# Side-chain swaps in a minibinder against glutathione peroxidase

The surface of glutathione peroxidase covered by this 63-residue minibinder consisted mostly of loops, where aromatic and aliphatic side chains lay among exposed backbone groups and positively charged residues.

Target sequence: MLMRWLAVPALMVAFGGVAMAADCPPLLEGQLPKLRAKESIDLCQRFAGKPLVIVNTASFCGFAPQFKGLEALYQRYKGDGLEVIGVPSDDFKQEAKTGEETAKVCYVNYGVTFTMTEPQKVRGPDAAHLFKVLAEQSNAPKWNFYKYVVDRQGKVVASFSSLTKPDSPELIEAVERALAL

Starting binder sequence: MEELIRRLLRLIRELKDPELTGAVIDFLRFIVDNADDDDDDDDDFEEILEMMIDEVEKFLARQ

The two are predicted to dock like this:
Amino acid sequence: MLMRWLAVPALMVAFGGVAMAADCPPLLEGQLPKLRAKESIDLCQRFAGKPLVIVNTASFCGFAPQFKGLEALYQRYKGDGLEVIGVPSDDFKQEAKTGEETAKVCYVNYGVTFTMTEPQKVRGPDAAHLFKVLAEQSNAPKWNFYKYVVDRQGKVVASFSSLTKPDSPELIEAVERALAL
Amino acid sequence: MEELIRRLLRLIRELKDPELTGAVIDFLRFIVDNADDDDDDDDDFEEILEMMIDEVEKFLARQ
């Protein structure tokens, strides 16, 4: 158990010492595979210190047009450091059966340019670590297209259900709050 | 379950946004198709249905 810790901090020692690993908030521990790519995303390396919007998605959900609003949100705020992370899931039985089709929907049909992972479980005991921590800090998703606004310290400042569109005033307000923190 | 379904159907009739209406109808179709005889899932589906009803009520109150 203790040997696992030493390996993780050592990887982050590139800038001086093992104490540098203390900058990885619990939310961002670990890696997730990138949708239709060979690489995995080291969440701390990629996203630590950045404000985030994290969204569980599904290709065939009636809320899938929100991909357009999420892309617009990303484009509006990426210059200020905002990242958007889309995590597809079949937990609500509305995701495509192949990652190829999942990618076709979000990348081709909706023009998504923000980060998308391979499909994950997002609720229950088998949920990806990212979603376990989101549930601990706020709530687990109860449907597709839940949105979690996360500050630079890896803390959820607001969460929104499927009914809250990405361009809603309350979501924009939460994003701007996360940008300022 | 049936009472919650009828309540959501009534709320859906008050939505003025066709995109939201279509998305909530899609949600309701999923509930009906998957809540038939799965004993372990029925309690989860009722909770999810109650959450959607609450979210639609909040949305309508802001109109």

The binder's second and third helices rested against target F63, F92, W143 and L163, with polar contacts to G62, Q94, S161 and K165. All structures and binding effects described here were computed, so they are plausible estimates rather than measurements. Each round made one or more swaps in the incumbent, the best design so far, and compared the variant with it. Swaps always name binder residues.

## Round 1: F30Q

The model suggested that F30Q raised affinity for the target. Binder F30 had lain against target F92, K93 and W143. Glutamine kept the W143 contact, met Q94 and formed a hydrogen bond to the K93 backbone, so an amide probably suited this partly polar site better than a phenyl ring. The variant became the incumbent.

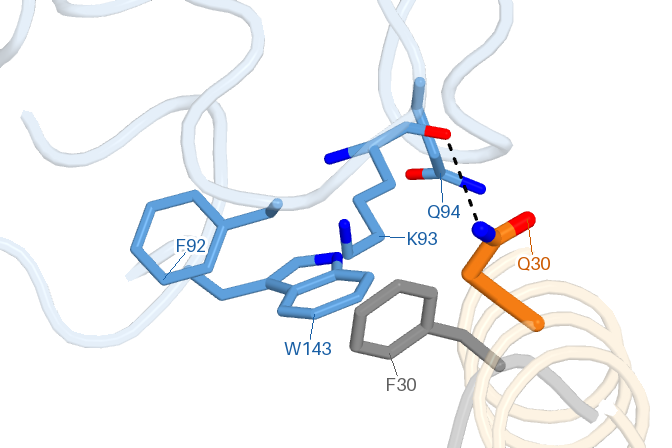
Binder swap F30Q, with the old side chain in gray, the new one in orange and target F92, K93, Q94 and W143 in blue. Dashes in these pictures mark polar contacts in a single prediction; some don't hold up in repeat predictions, and the text doesn't count them.

## Round 2: F27G/F45Y/I48F

F27G/F45Y/I48F was predicted to disfavor binding strongly. Binder positions 27 and 48 both lost contact with target W143, and binder Y45 only grazed target K93. New polar contacts elsewhere did not compensate. Uncovering the tryptophan was a plausible cause, although no single swap could be blamed. The incumbent stayed.

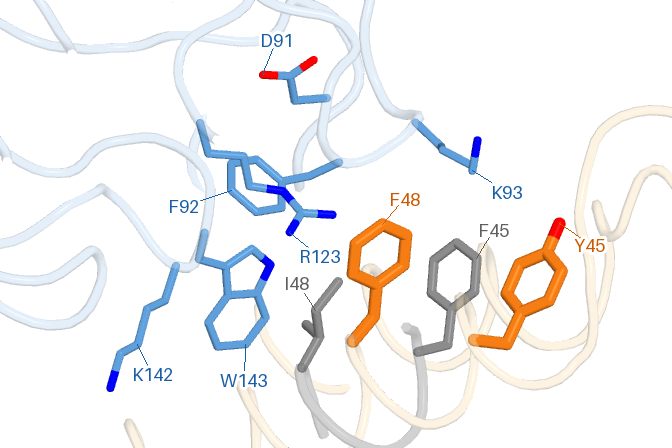
Binder swaps I48F and F45Y near target F92, K93, R123 and W143.

## Round 3: F27Y

For predicted binding, F27Y was very harmful. Tyrosine preserved the contact with target W143, reached Q94 and hydrogen-bonded to the F92 backbone. However, binder D26 lost its hold on target G62, and binder I48 parted from target W143. Accommodating one extra hydroxyl apparently cost more in neighboring contacts than the new bond returned, and the swap was dropped.

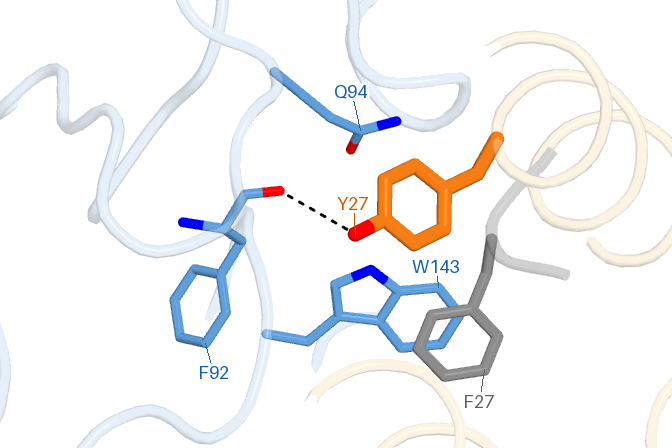
Binder swap F27Y beside target F92, Q94 and W143.

## Round 4: D17E/F27I

The prediction classed D17E/F27I as sharply affinity-reducing. In the incumbent, binder D17 formed a salt bridge with target K165, and binder F27 leaned on target W143. The variant could not be placed reliably, so contacts could not show whether the longer acid or the branched isoleucine was responsible. Neither was kept.

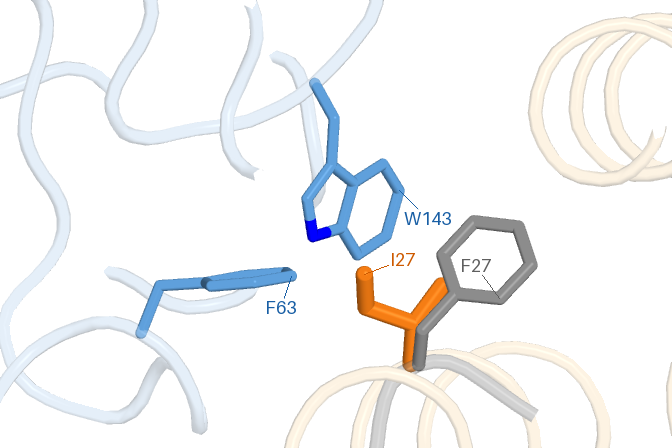
Binder swap F27I, with the variant laid onto the incumbent's pose, near target F63 and W143.

## Round 5: E55D/R62M

The modelled interaction of the E55D/R62M variant lost much strength against the incumbent. Binder E55 had rested on target S161, while binder R62 had only brushed target T164. Shortening the acid may have withdrawn a useful contact, but with paired swaps and no dependable pose, this remained conjecture. The incumbent stood.

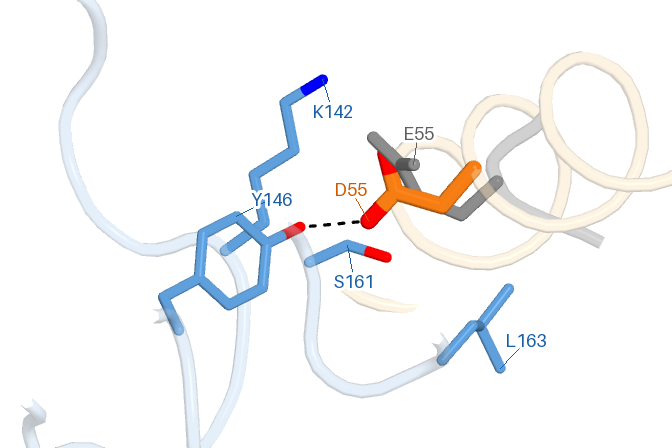
Binder swap E55D with target K142, Y146, S161 and L163.

## Round 6: L20I/D37G

The model suggested that L20I/D37G left affinity higher than before. Isoleucine touched target L163 and K165 just as leucine had, and binder loop position 37 made no lasting target contact in either form. A subtly better fit or a more accommodating loop was possible, but the contacts did not explain the gain. Both swaps were carried forward.

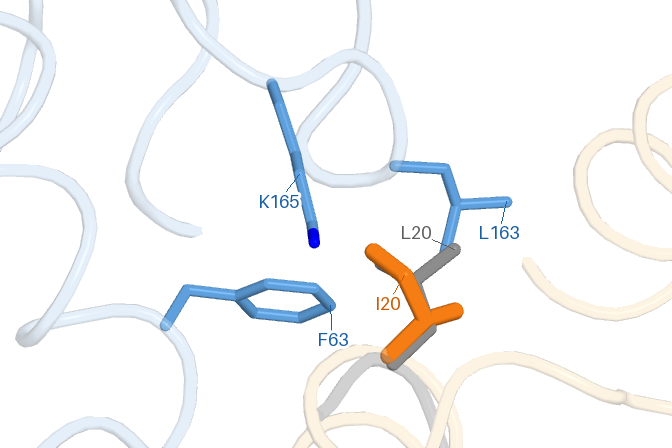
Binder swap L20I beside target F63, L163 and K165.

## Round 7: Q30H/D39E/R62Y

Q30H/D39E/R62Y strongly disfavored binding in the model. Histidine at binder position 30 hydrogen-bonded to the backbone of target F92 instead of K93. Tyrosine removed the salt bridge that binder R62 made with target E170 in this incumbent, while binder position 39 remained unengaged. Either the shifted bond or the lost charge pair could have mattered. All three swaps were discarded.

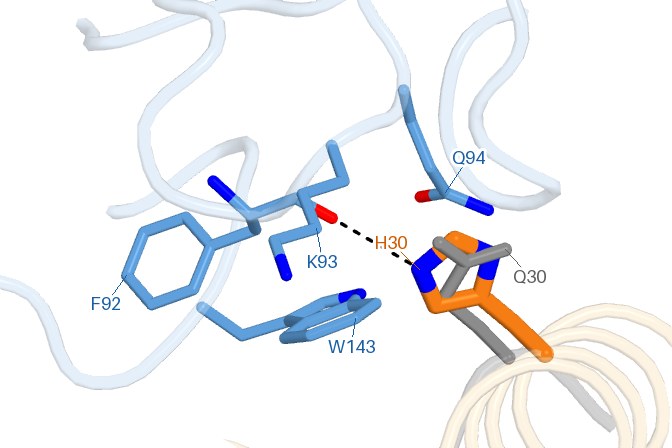
Binder swap Q30H among target F92, K93, Q94 and W143.

## Round 8: E19Q/V24F/M51W

For computed binding, E19Q/V24F/M51W was highly damaging. Binder E19 had paired with target K165, V24 had skimmed target F63 and L163, and M51 had lain against target K142. No trustworthy arrangement emerged for the variant, leaving lost charge and crowding by two large rings as untested explanations. The incumbent was retained.

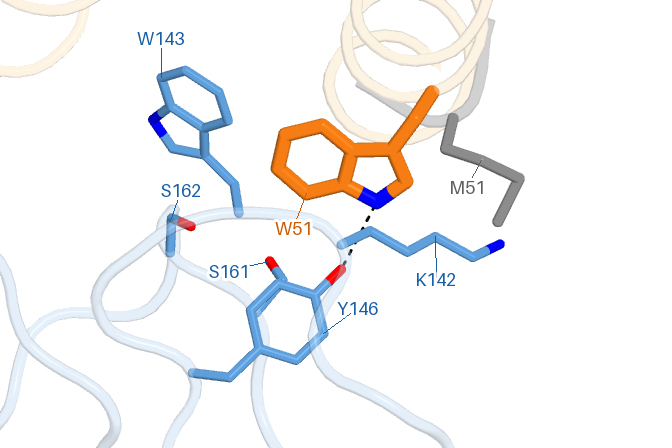
Binder swap M51W near target K142, W143, Y146, S161 and S162.

## Round 9: I31S

I31S was predicted to be markedly affinity-reducing. Binder I31 had made only glancing contact with target W143. Serine lost that contact, and neighboring binder Q30 lost both its contact with W143 and its hydrogen bond to target K93. The hydrophobic isoleucine probably supported the local structure more than its direct contact implied, and it stayed.

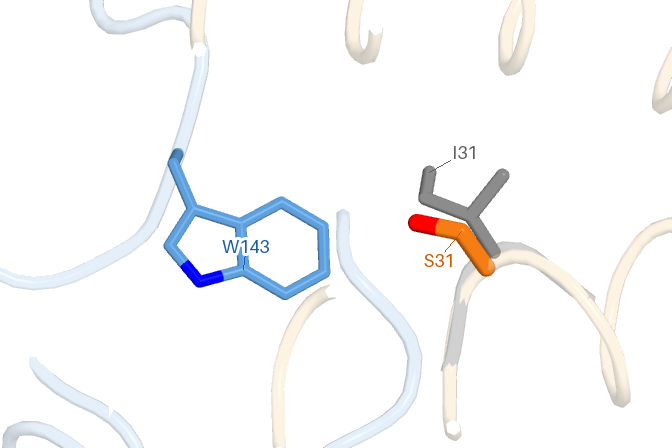
Binder swap I31S beside target W143.

## Round 10: A23G/F27M/M52F

The predicted interaction of the A23G/F27M/M52F variant gained strength over the incumbent. Glycine eased away from target G62 and F63, methionine maintained contact with target W143, and phenylalanine added target S162 to the W143 and L163 contacts of its predecessor. Binder I31 settled against the tryptophan, while binder Q30 exchanged its hydrogen bond to target K93 for a packing contact.

In effect, an aromatic ring and a flexible methionine traded helices, perhaps improving the fit around W143. No swap was tested alone, so the credit belonged to the combination, which became the incumbent.

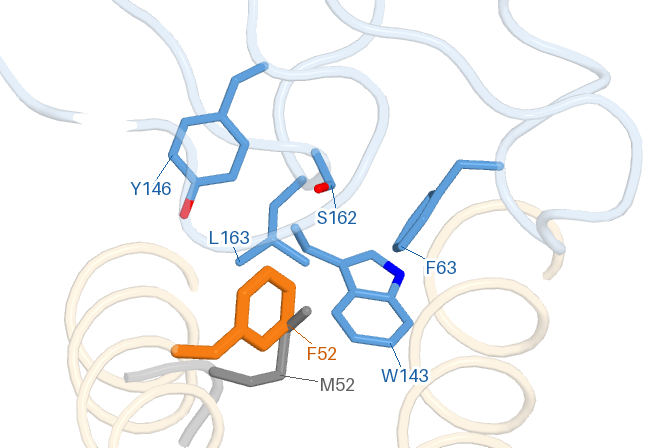
Binder swap M52F with target F63, W143, Y146, S162 and L163.

## Round 11: D17T/D26N/D44E

The model suggested that D17T/D26N/D44E left affinity far lower. Binder D17 and D44 had formed salt bridges with target K165 and R123, respectively, and binder D26 had hydrogen-bonded to target Q94 and the G62 backbone. Removing two negative charges may have weakened attraction to this basic surface, but the variant's placement was too uncertain to tell. The swaps were rejected.

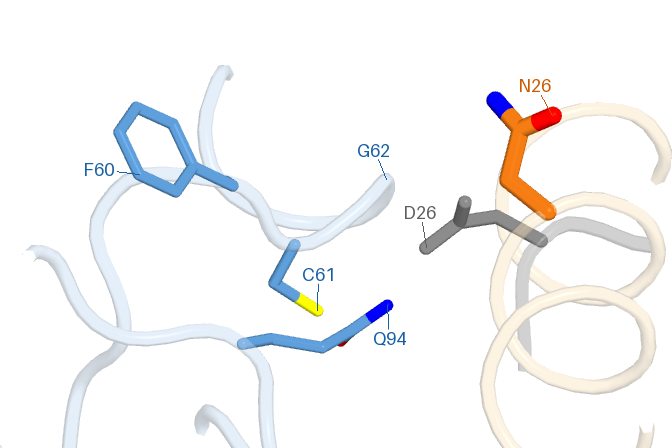
Binder swap D26N, with the variant laid onto the incumbent's pose, near target F60, C61, G62 and Q94.

## Round 12: E47D/I48L/M51E

E47D/I48L/M51E had a roughly neutral influence on predicted binding. Binder L48 retained target F92 but lost R123 and W143, and the salt bridge from binder D44 to target R123 disappeared. Binder E51 lay against target K142 as methionine had, while position 47 stayed out of steady contact. The losses were either tolerable or offset within the combination. The incumbent remained.

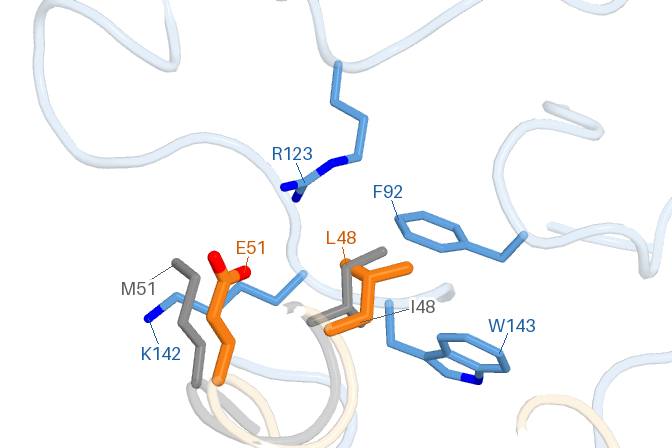
Binder swaps I48L and M51E near target F92, R123, K142 and W143.

## Round 13: D54A

For modelled binding, D54A was essentially inconsequential. Neither aspartate nor alanine at this position in the binder's third helix made a persistent target contact, consistent with the lack of effect. The swap was not adopted.

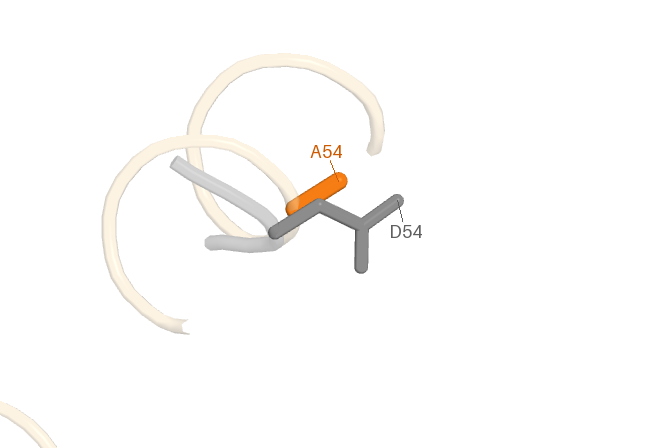
Binder swap D54A, with no target residue close enough to be drawn.

## Round 14: I20M/E55Y/F59Y

The prediction marked I20M/E55Y/F59Y as severely affinity-reducing. Binder I20 had touched target L163 and K165, with binder E55 against target S161 and binder F59 also against L163. Longer or bulkier side chains may have crowded this loop, although the model found no convincing pose to support that idea. The incumbent was unchanged.

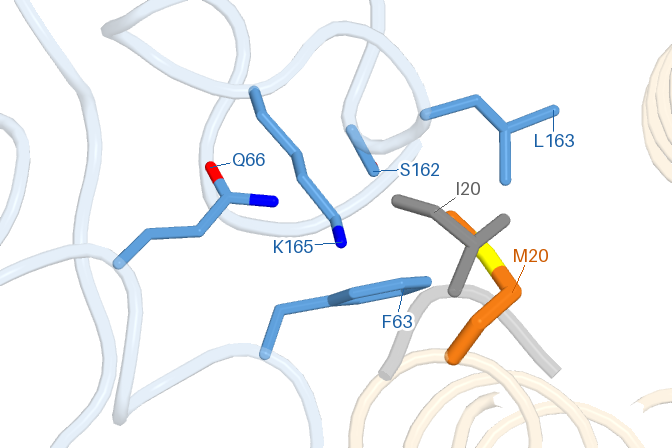
Binder swap I20M near target F63, Q66, S162, L163 and K165.

## Round 15: G23S

The computed interaction of the G23S variant was far weaker than the incumbent's. Where glycine had scarcely met target G62 and F63, serine hydrogen-bonded to the G62 backbone and pressed against F63. Binder D26 meanwhile lost its bonds to target G62 and Q94. Serine appeared to displace a more valuable partner, so glycine was kept.

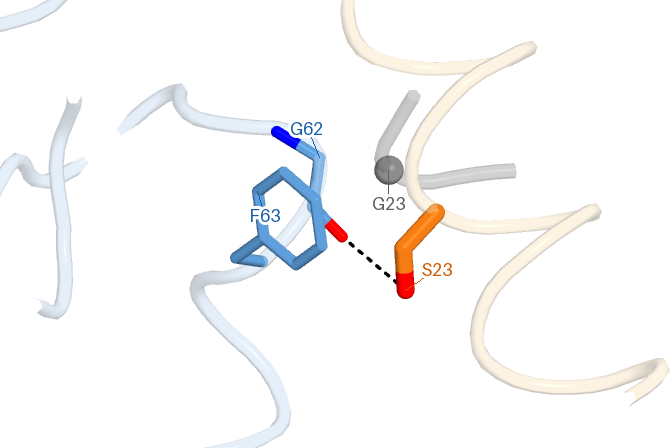
Binder swap G23S beside target G62 and F63.

## The final design: L20I/A23G/F27M/F30Q/D37G/M52F

The best design overall was the incumbent from round 10, which included the swaps from rounds 1 and 6. It was predicted to bind far better than the starting design, and its interface was modelled with confidence.

Final binder sequence: MEELIRRLLRLIRELKDPEITGGVIDMLRQIVDNADGDDDDDDDFEEILEMFIDEVEKFLARQ

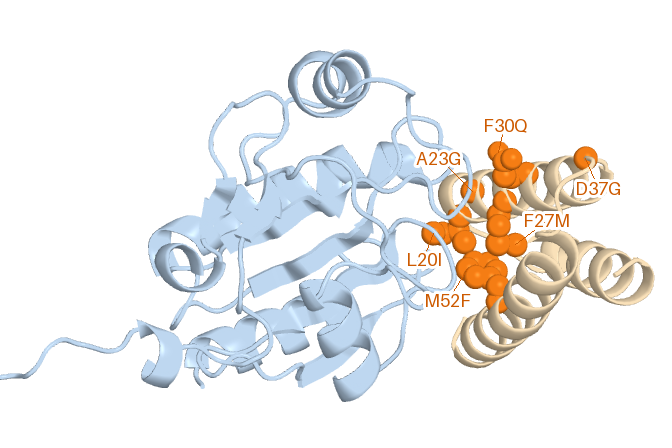
The whole final complex, with the target in pale blue, the binder in pale orange and side chains that differ from the start as orange spheres.

## What the target wanted from a binder

The predictions favored hydrophobic cover for target W143, supplied by binder M27, I31, F45, I48 and F52, and for target L163, supplied by binder I20, F52, V56 and F59. Beside this core, they favored glutamine at binder position 30 and an undisturbed D26 bonded to target G62 and Q94, with glycine at binder position 23 leaving it room. Binder acids completed the rim: D17 and E19 paired with target K165, D41 with target K93, and D44 with target R123, although that last pair was lost in one variant without evident cost.

The clearest swaps to avoid were F27Y, G23S and I31S, each strongly disfavored on its own. The first two gained a hydrogen bond while dislodging binder D26 from target G62, and the third removed hydrophobic support beside target W143. Combinations that neutralized interface acids or enlarged side chains near target L163 also fared poorly, although their individual effects were unresolved. The predictions thus favored judging each new contact together with what it cost its neighbors.